User: The target is a bacterial methylated-DNA--protein-cysteine methyltransferase.

Target sequence: MAKRGEPNFRTRAVALVREIPVGRVMGYGQVSSALGVPGAARQVGYAMAALPPDTDVPWQRVIHSDGTLATKGDPVRVVVQRGLLQREGVEFFGDRIDMARFGWVPPPPER

Starting nanobody, numbered sequentially along the chain: DVQLVESGGGLVQPGGSLRLSCAASESIFGRNMMAWYRQGPGEQRELVAVITYNGEGFYADSVKGRFTISRDNAKNMVYLLMSNLRPEDTAVYYCNRDTKPPWGQGTQVTVSS

A model of the two together, with the target as the first chain:
Amino acid sequence: MAKRGEPNFRTRAVALVREIPVGRVMGYGQVSSALGVPGAARQVGYAMAALPPDTDVPWQRVIHSDGTLATKGDPVRVVVQRGLLQREGVEFFGDRIDMARFGWVPPPPER
Amino acid sequence: DVQLVESGGGLVQPGGSLRLSCAASESIFGRNMMAWYRQGPGEQRELVAVITYNGEGFYADSVKGRFTISRDNAKNMVYLLMSNLRPEDTAVYYCNRDTKPPWGQGTQVTVSS
Repeated sequence: MAKRGEPNFRTRAVALVREIPVGRVMGYGQVSSALGVPGAARQVGYAMAALPPDTDVPWQRVIHSDGTLATKGDPVRVVVQRGLLQREGVEFFGDRIDMARFGWVPPPPER
Repeated sequence: DVQLVESGGGLVQPGGSLRLSCAASESIFGRNMMAWYRQGPGEQRELVAVITYNGEGFYADSVKGRFTISRDNAKNMVYLLMSNLRPEDTAVYYCNRDTKPPWGQGTQVTVSS
């Protein structure tokens, strides 16, 4: 439950996703954990799915932790996501991205 | 009322070109991504190309560099320019915003020598 003045989960997820560098990716679970809400990977997926069609939020940079795209029931979204990532220089081996090479770990909270 | 109408298919020799058109109802077209699919004999329908509302196109690997998707948002039209056609491109081509009904009748493309 968000306190008054504190951004809700969706807003915080979008803000973190904007920080993922071009050509790098994060897992859905990595995003939720970085927000202090581990186990909320599904809520991150919902936040990405709720974005407007002309969004500038880099939703394409959020994928499954095993390096695959979130594909069930939406082949249109998969083709767009793959294409956007490829234009950013992300390489696919078959249907999988090498998370050791392209995965991004956000910096720890400011020190 | 007919919600999706595909046209422009035909018989063409390998290496040839065709331009497909799709007229969509406002309720389907709207501000949605639009896509072309194809279904060959005995095959499942497969995605060929997608175009975003802002006109950015994305393609299946099998057609990259040969096909160009475009849209006219004022007319609710989507197009597929197919170049350097191959026999394996033979299929009924459909447009839609996703994989769910309604579907048009499609337009037949046959690539044969």

Model: All structures and binding outcomes here are computed predictions, with no measured affinities behind them.

User: What does F58Y+R97V+T99E do to the nanobody? Its F58 rests on the target's V80, G83, L84 and R87, R97 grazes target V76, and T99 meets target P75.

Model: The calculation strongly disfavors it. No reliable pose emerges, so the responsible replacement is unclear, and the starting design remains the reference.

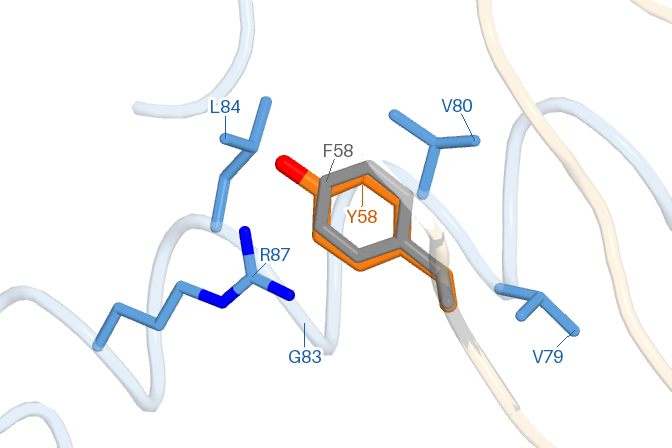
F58Y is overlaid on the earlier pose near target V80, G83, L84 and R87, with the old side chain gray, the new one orange and target residues blue. In every panel, a dashed line is a polar contact in that particular model; the description keeps to bonds found in a majority of the models.

User: What about G57A+F58L? Besides F58's packing, this involves G57, whose backbone hydrogen-bonds to target R87.

Model: That gives a large predicted loss, again without a dependable pose. Leucine may cover the target helix less well than a flat ring.

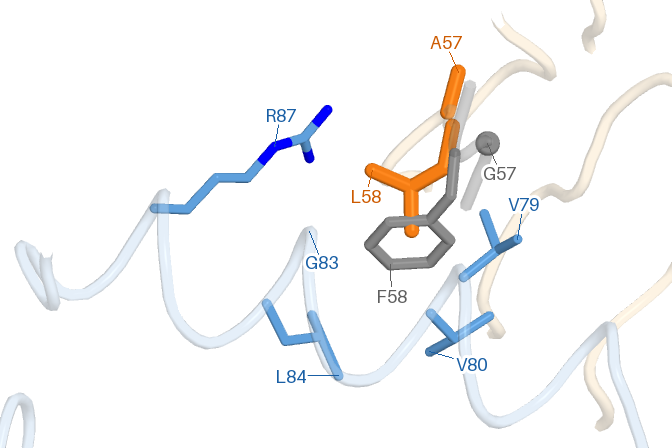
G57A and F58L are shown with target V80, G83, L84 and R87.

User: And R31S+G57L? R31 forms a salt bridge with target D54, while G57 bonds to target R87.

Model: The design is disfavored by the calculation. Its placement is uncertain, but serine cannot form that salt bridge, which may contribute.

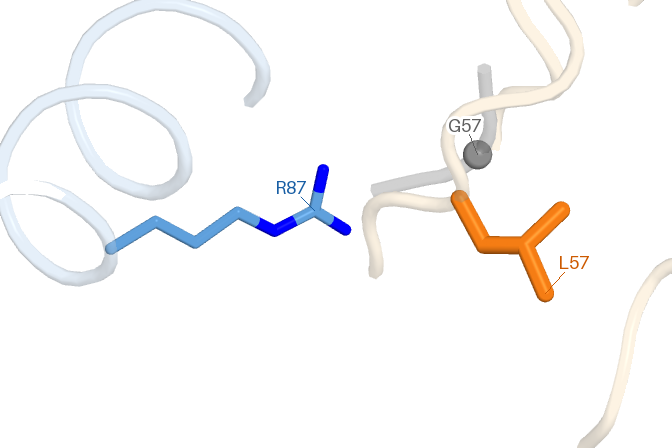
G57L is shown beside target R87.

User: How does M33W+T99S fare? M33 lies against target V76 and V80, and T99 against target P75.

Model: It brings a large predicted gain and becomes the reference. W33 keeps the valine contacts, reaches target W59 and hydrogen-bonds to the backbone of target P53. S99 has no lasting contact. The tryptophan probably explains the gain, offering a broad ring and an NH donor, though it is not tested alone.

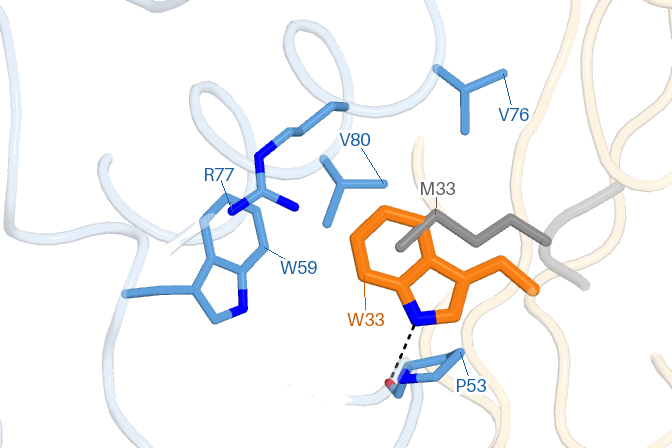
M33W is shown among target P53, W59, V76, R77 and V80.

User: Next is W33M+E56M+F58L. W33 has those new contacts, E56 pairs with target R87, and F58 spans target V80 to R87.

Model: A large loss is predicted. On the target, M33 retains only V80, and L58 only V80 and G83. M56 packs against target L84 and R87, but that apparently cannot make up for removing both rings.

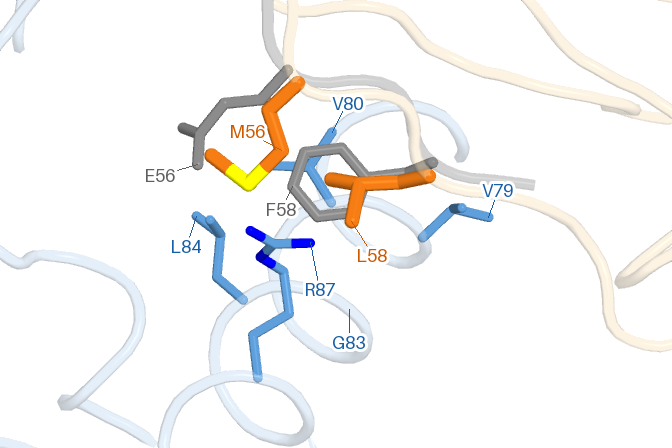
E56M and F58L are shown with target V80, G83, L84 and R87.

User: What happens with R31I+E56R+Y59K? R31 and E56 form salt bridges to target D54 and R87, and the nanobody's Y59 brushes target V79.

Model: The result is a predicted loss. Both bridges disappear, and R56 puts a positive charge beside target R87, a likely source of repulsion. K59 stays peripheral.

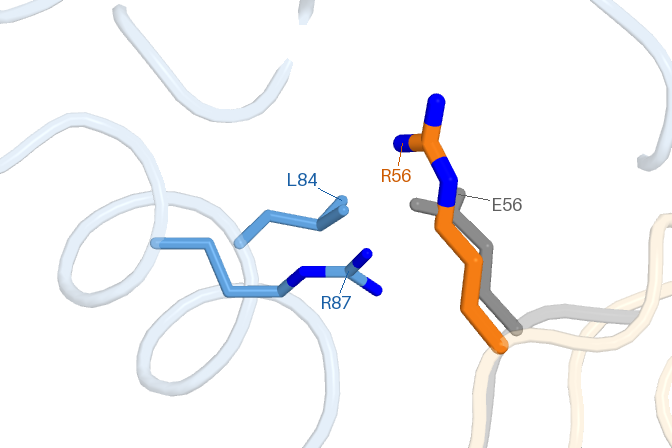
E56R is shown near target L84 and R87.

User: Consider V50I+Y53R+G57S. V50 sits on target V76 and V80, Y53 skims target D54, and G57 bonds to target R87.

Model: This is heavily disfavored by the calculation. I50 adds target V79, R53 lies against target D54, and S57 keeps the backbone bond. Elsewhere, nanobody L47 leaves target P75 and nanobody D98 nears the like-charged target D74, but the contacts do not clearly explain so large a drop.

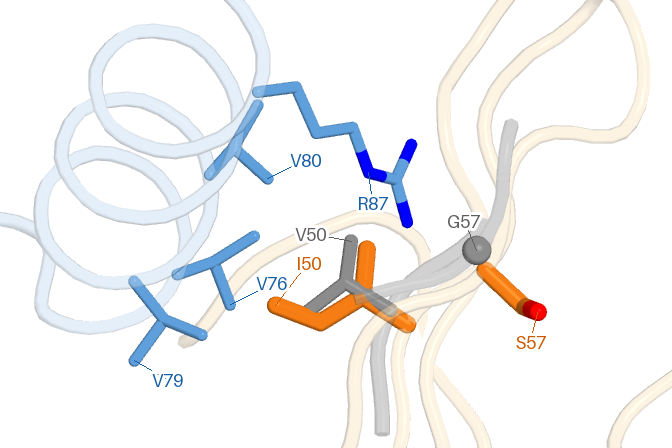
V50I and G57S are shown with target V76, V79, V80 and R87.

User: What of R31H+G57W, where the old residues hold target D54 and R87?

Model: It comes out as a predicted loss. W57 preserves the backbone bond, while H31 makes a hydrogen bond to target D54 in place of the salt bridge. Mostly neutral histidine may suit that carboxylate less well than arginine.

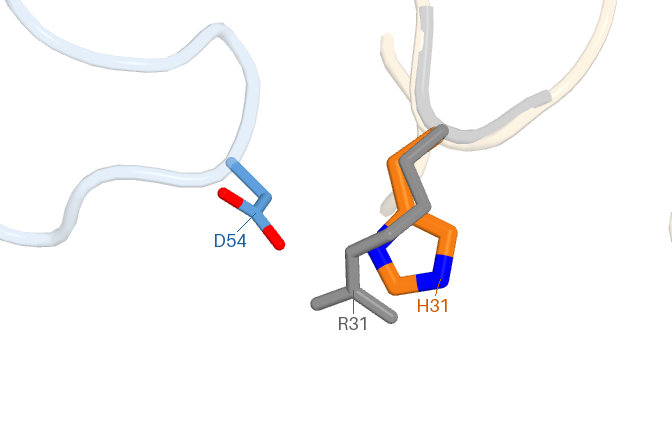
R31H is shown beside target D54.

User: And N32M+F58D? N32 only grazes target P53, while F58 covers target V80, G83, L84 and R87.

Model: The calculation strongly disfavors the pair and finds no convincing pose. Placing a carboxylate on this largely nonpolar patch is plausibly costly, even with target R87 nearby.

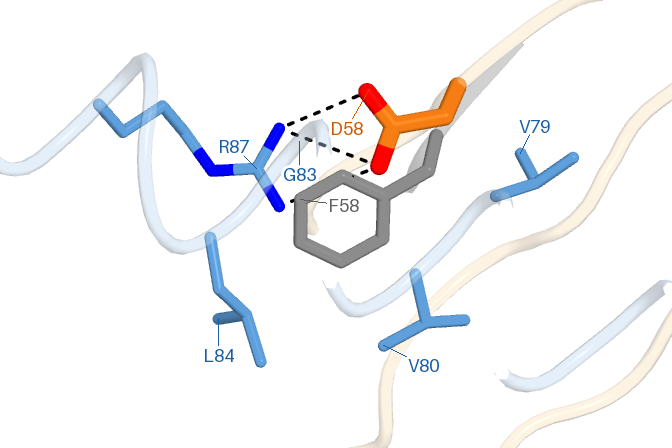
F58D is shown with target V80, G83, L84 and R87.

User: How about E56G+F58V? E56 has its salt bridge to target R87, and F58 the same helix contacts.

Model: Here the prediction is a loss. G56 hardly reaches target R87, and V58 touches target V79, V80 and G83 but misses L84 and R87. The smaller residues seem to leave that end of the helix uncovered.

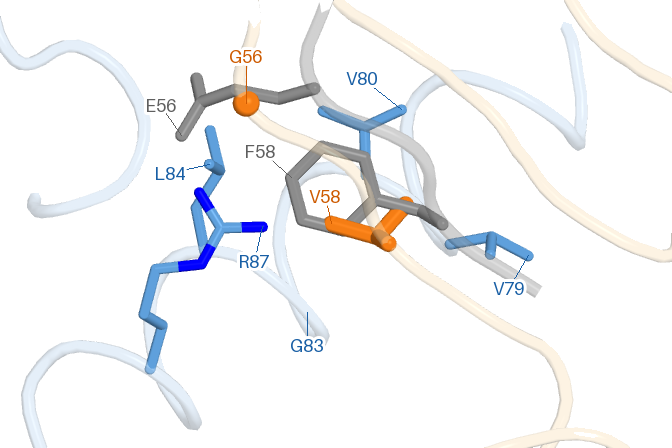
E56G and F58V are shown with target V79, V80, G83, L84 and R87.

User: What does V50I+Y59R do? V50 contacts target V76 and V80, and Y59 lightly touches target V79.

Model: It is disfavored by the calculation. R59 finds no stable partner. I50 picks up target V79 while nanobody L47 loses both P75 and V79, so the added bulk may just displace a neighbor.

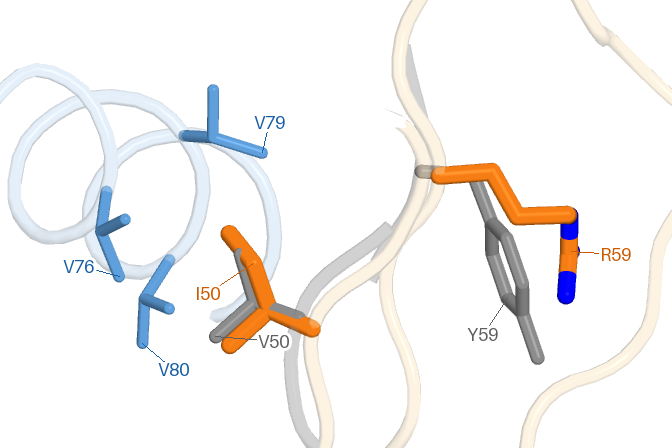
V50I and Y59R are shown with target V76, V79 and V80.

User: Then N32L+T52M+E56I? N32 and T52 make glancing contact with target P53 and V80 respectively, and E56 pairs with target R87.

Model: A predicted gain makes this the reference. M52 packs against target V80 and L84, I56 leans on target R87, and W33 now also packs on target P53. L32 remains marginal. Better nonpolar coverage probably outweighs losing the salt bridge and G57's backbone bond.

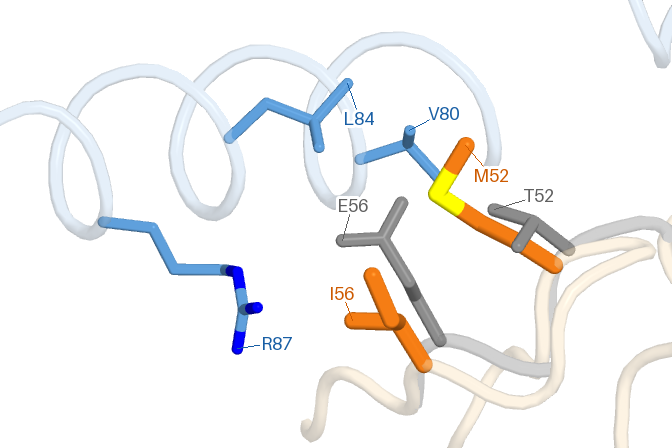
T52M and E56I are shown with target V80, L84 and R87.

User: What about M52T+I56E+S99D? M52 covers target V80 and L84, I56 meets target R87, and S99 now touches target P75.

Model: The calculation disfavors it. The salt bridge and backbone bond to target R87 return, but T52 scarcely reaches target V80, and D99 has no consistent contact. This fits packing mattering more here, although the aspartate could also contribute.

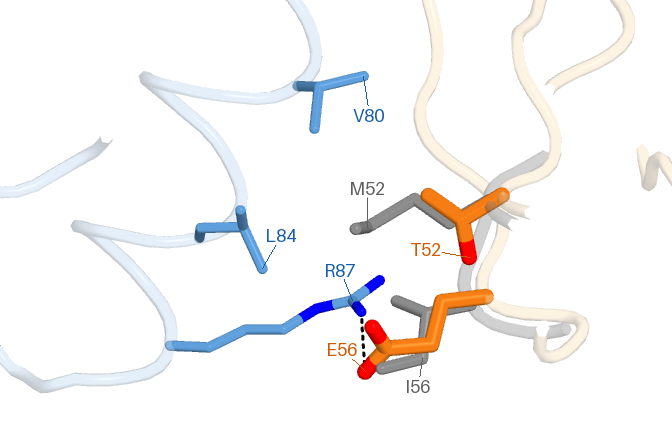
M52T and I56E are shown with target V80, L84 and R87.

User: And L32M+M52G? L32 brushes target P53, and M52 sits on target V80 and L84.

Model: The predicted loss is large. M32 packs against target P53, but G52 makes no steady contact. Removing methionine's nonpolar reach is the likelier cause, and glycine may also loosen the loop.

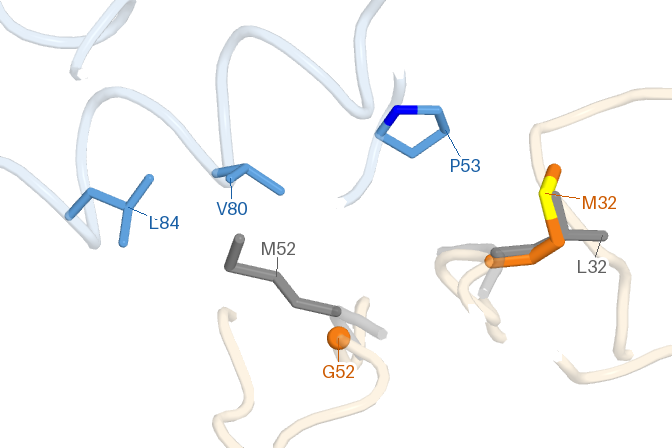
L32M and M52G are shown with target P53, V80 and L84.

User: How does R31F+Y53F+F58L fare? R31 pairs with target D54, Y53 now rests on target P53 and D54, and F58 covers its helix patch.

Model: It is strongly disfavored by the calculation. F53 keeps tyrosine's contacts, but F31 loses the salt bridge, L58 misses target L84 and R87, and W33 lets go of target P53. That makes positions 31 and 58 the likelier causes.

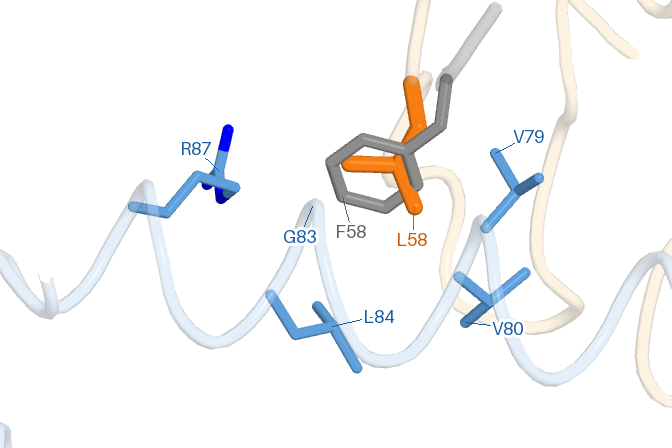
F58L is shown with target V79, V80, G83, L84 and R87.

User: What happens with Y53F+G57A? Y53 lies on target P53 and D54, while G57 currently has no regular partner.

Model: The calculation favors it, and it becomes the reference. F53 packs only on target D54, and A57 makes no stable contact, so the contacts do not explain the gain. Both replacements also appear in losing designs, each time alongside F58L.

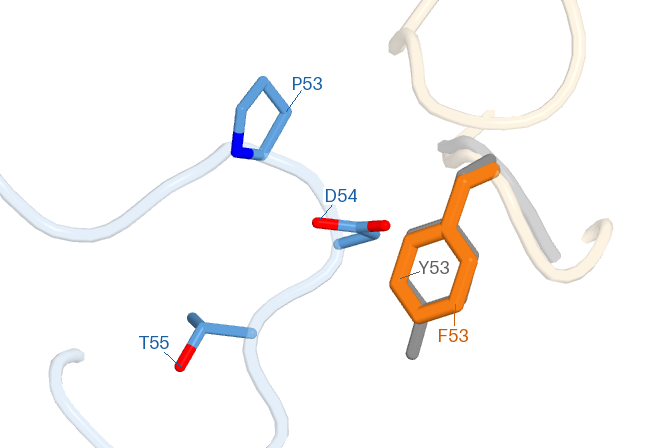
Y53F is shown near target P53, D54 and T55.

User: Consider R31H+W33F+S99Y. R31 now packs on target D54, and S99 hydrogen-bonds to target D74. W33 bonds to the backbone of target P53 and packs on P53, W59, R77 and V80.

Model: The outcome is a large predicted loss. F33 still packs against the target but has no donor for the backbone bond. H31 leaves target D54, and Y99 trades its bond for contact with target P75. Losing these polar interactions together probably matters.

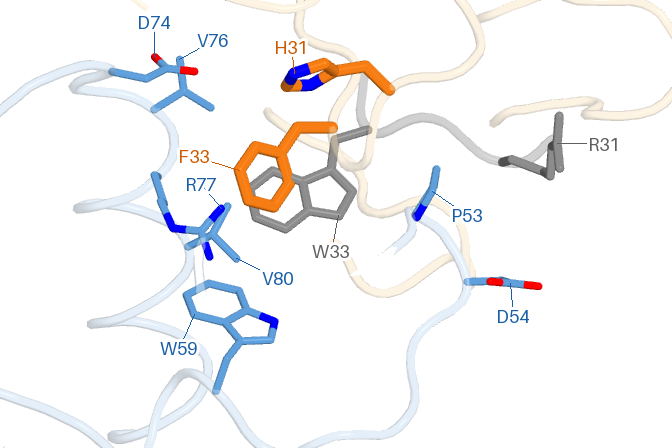
R31H and W33F are shown with target P53, D54, W59, D74, V76, R77 and V80.

User: And W33H+F53L? W33 has the same contacts, and F53 rests on target D54.

Model: A large loss is predicted. H33 merely grazes target P53 and V80, and L53 hardly touches target D54. Histidine has an NH, but seems too small to span tryptophan's site.

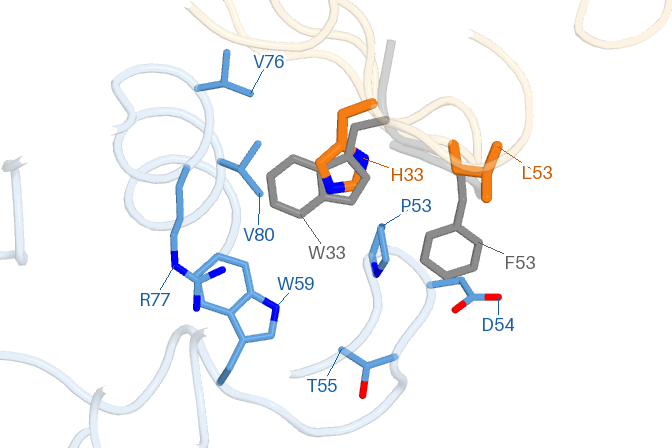
W33H and F53L are shown with target P53, D54, W59, R77 and V80.

User: Which design is best overall?

Model: The reference carrying N32L+M33W+T52M+Y53F+E56I+G57A+T99S has a confidently modelled interface and a large predicted gain over the start.

Its sequence: DVQLVESGGGLVQPGGSLRLSCAASESIFGRLWMAWYRQGPGEQRELVAVIMFNGIAFYADSVKGRFTISRDNAKNMVYLLMSNLRPEDTAVYYCNRDSKPPWGQGTQVTVSS

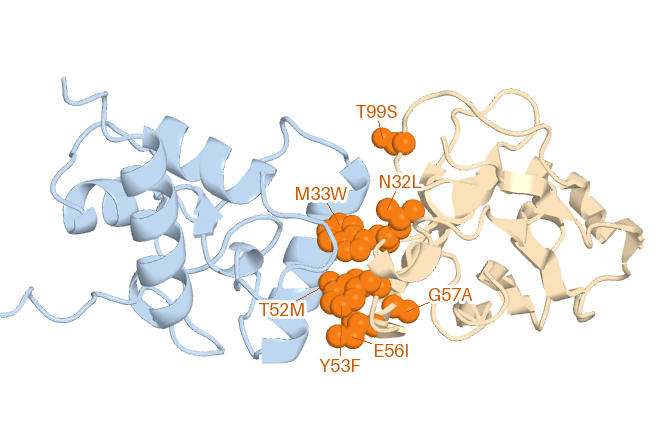
The final complex is shown with the target pale blue, the nanobody pale orange and side chains that differ from the start as orange spheres.

User: What does this target want from a binder?

Model: The predictions favor broad nonpolar coverage of the target helix around V80 and L84, with a few polar anchors. Nanobody position 33 favors tryptophan, which reaches target W59 and bonds to the backbone of target P53. Position 58 favors phenylalanine, lying across target V80, G83, L84 and R87. Methionine at 52 and isoleucine at 56 extend that coverage, while L47 and V50 cover target V76, V79 and V80. At the edges, the favored design has R31 and F53 against target D54, and a small S99 bonded to target D74.

The calculation disfavors designs that shrink 33, 52 or 58, replace R31, enlarge V50, put a positive charge at 56 beside target R87, or make 99 acidic or bulky. Since every replacement comes with others, these preferences are inferences, best supported at positions 31, 33 and 58.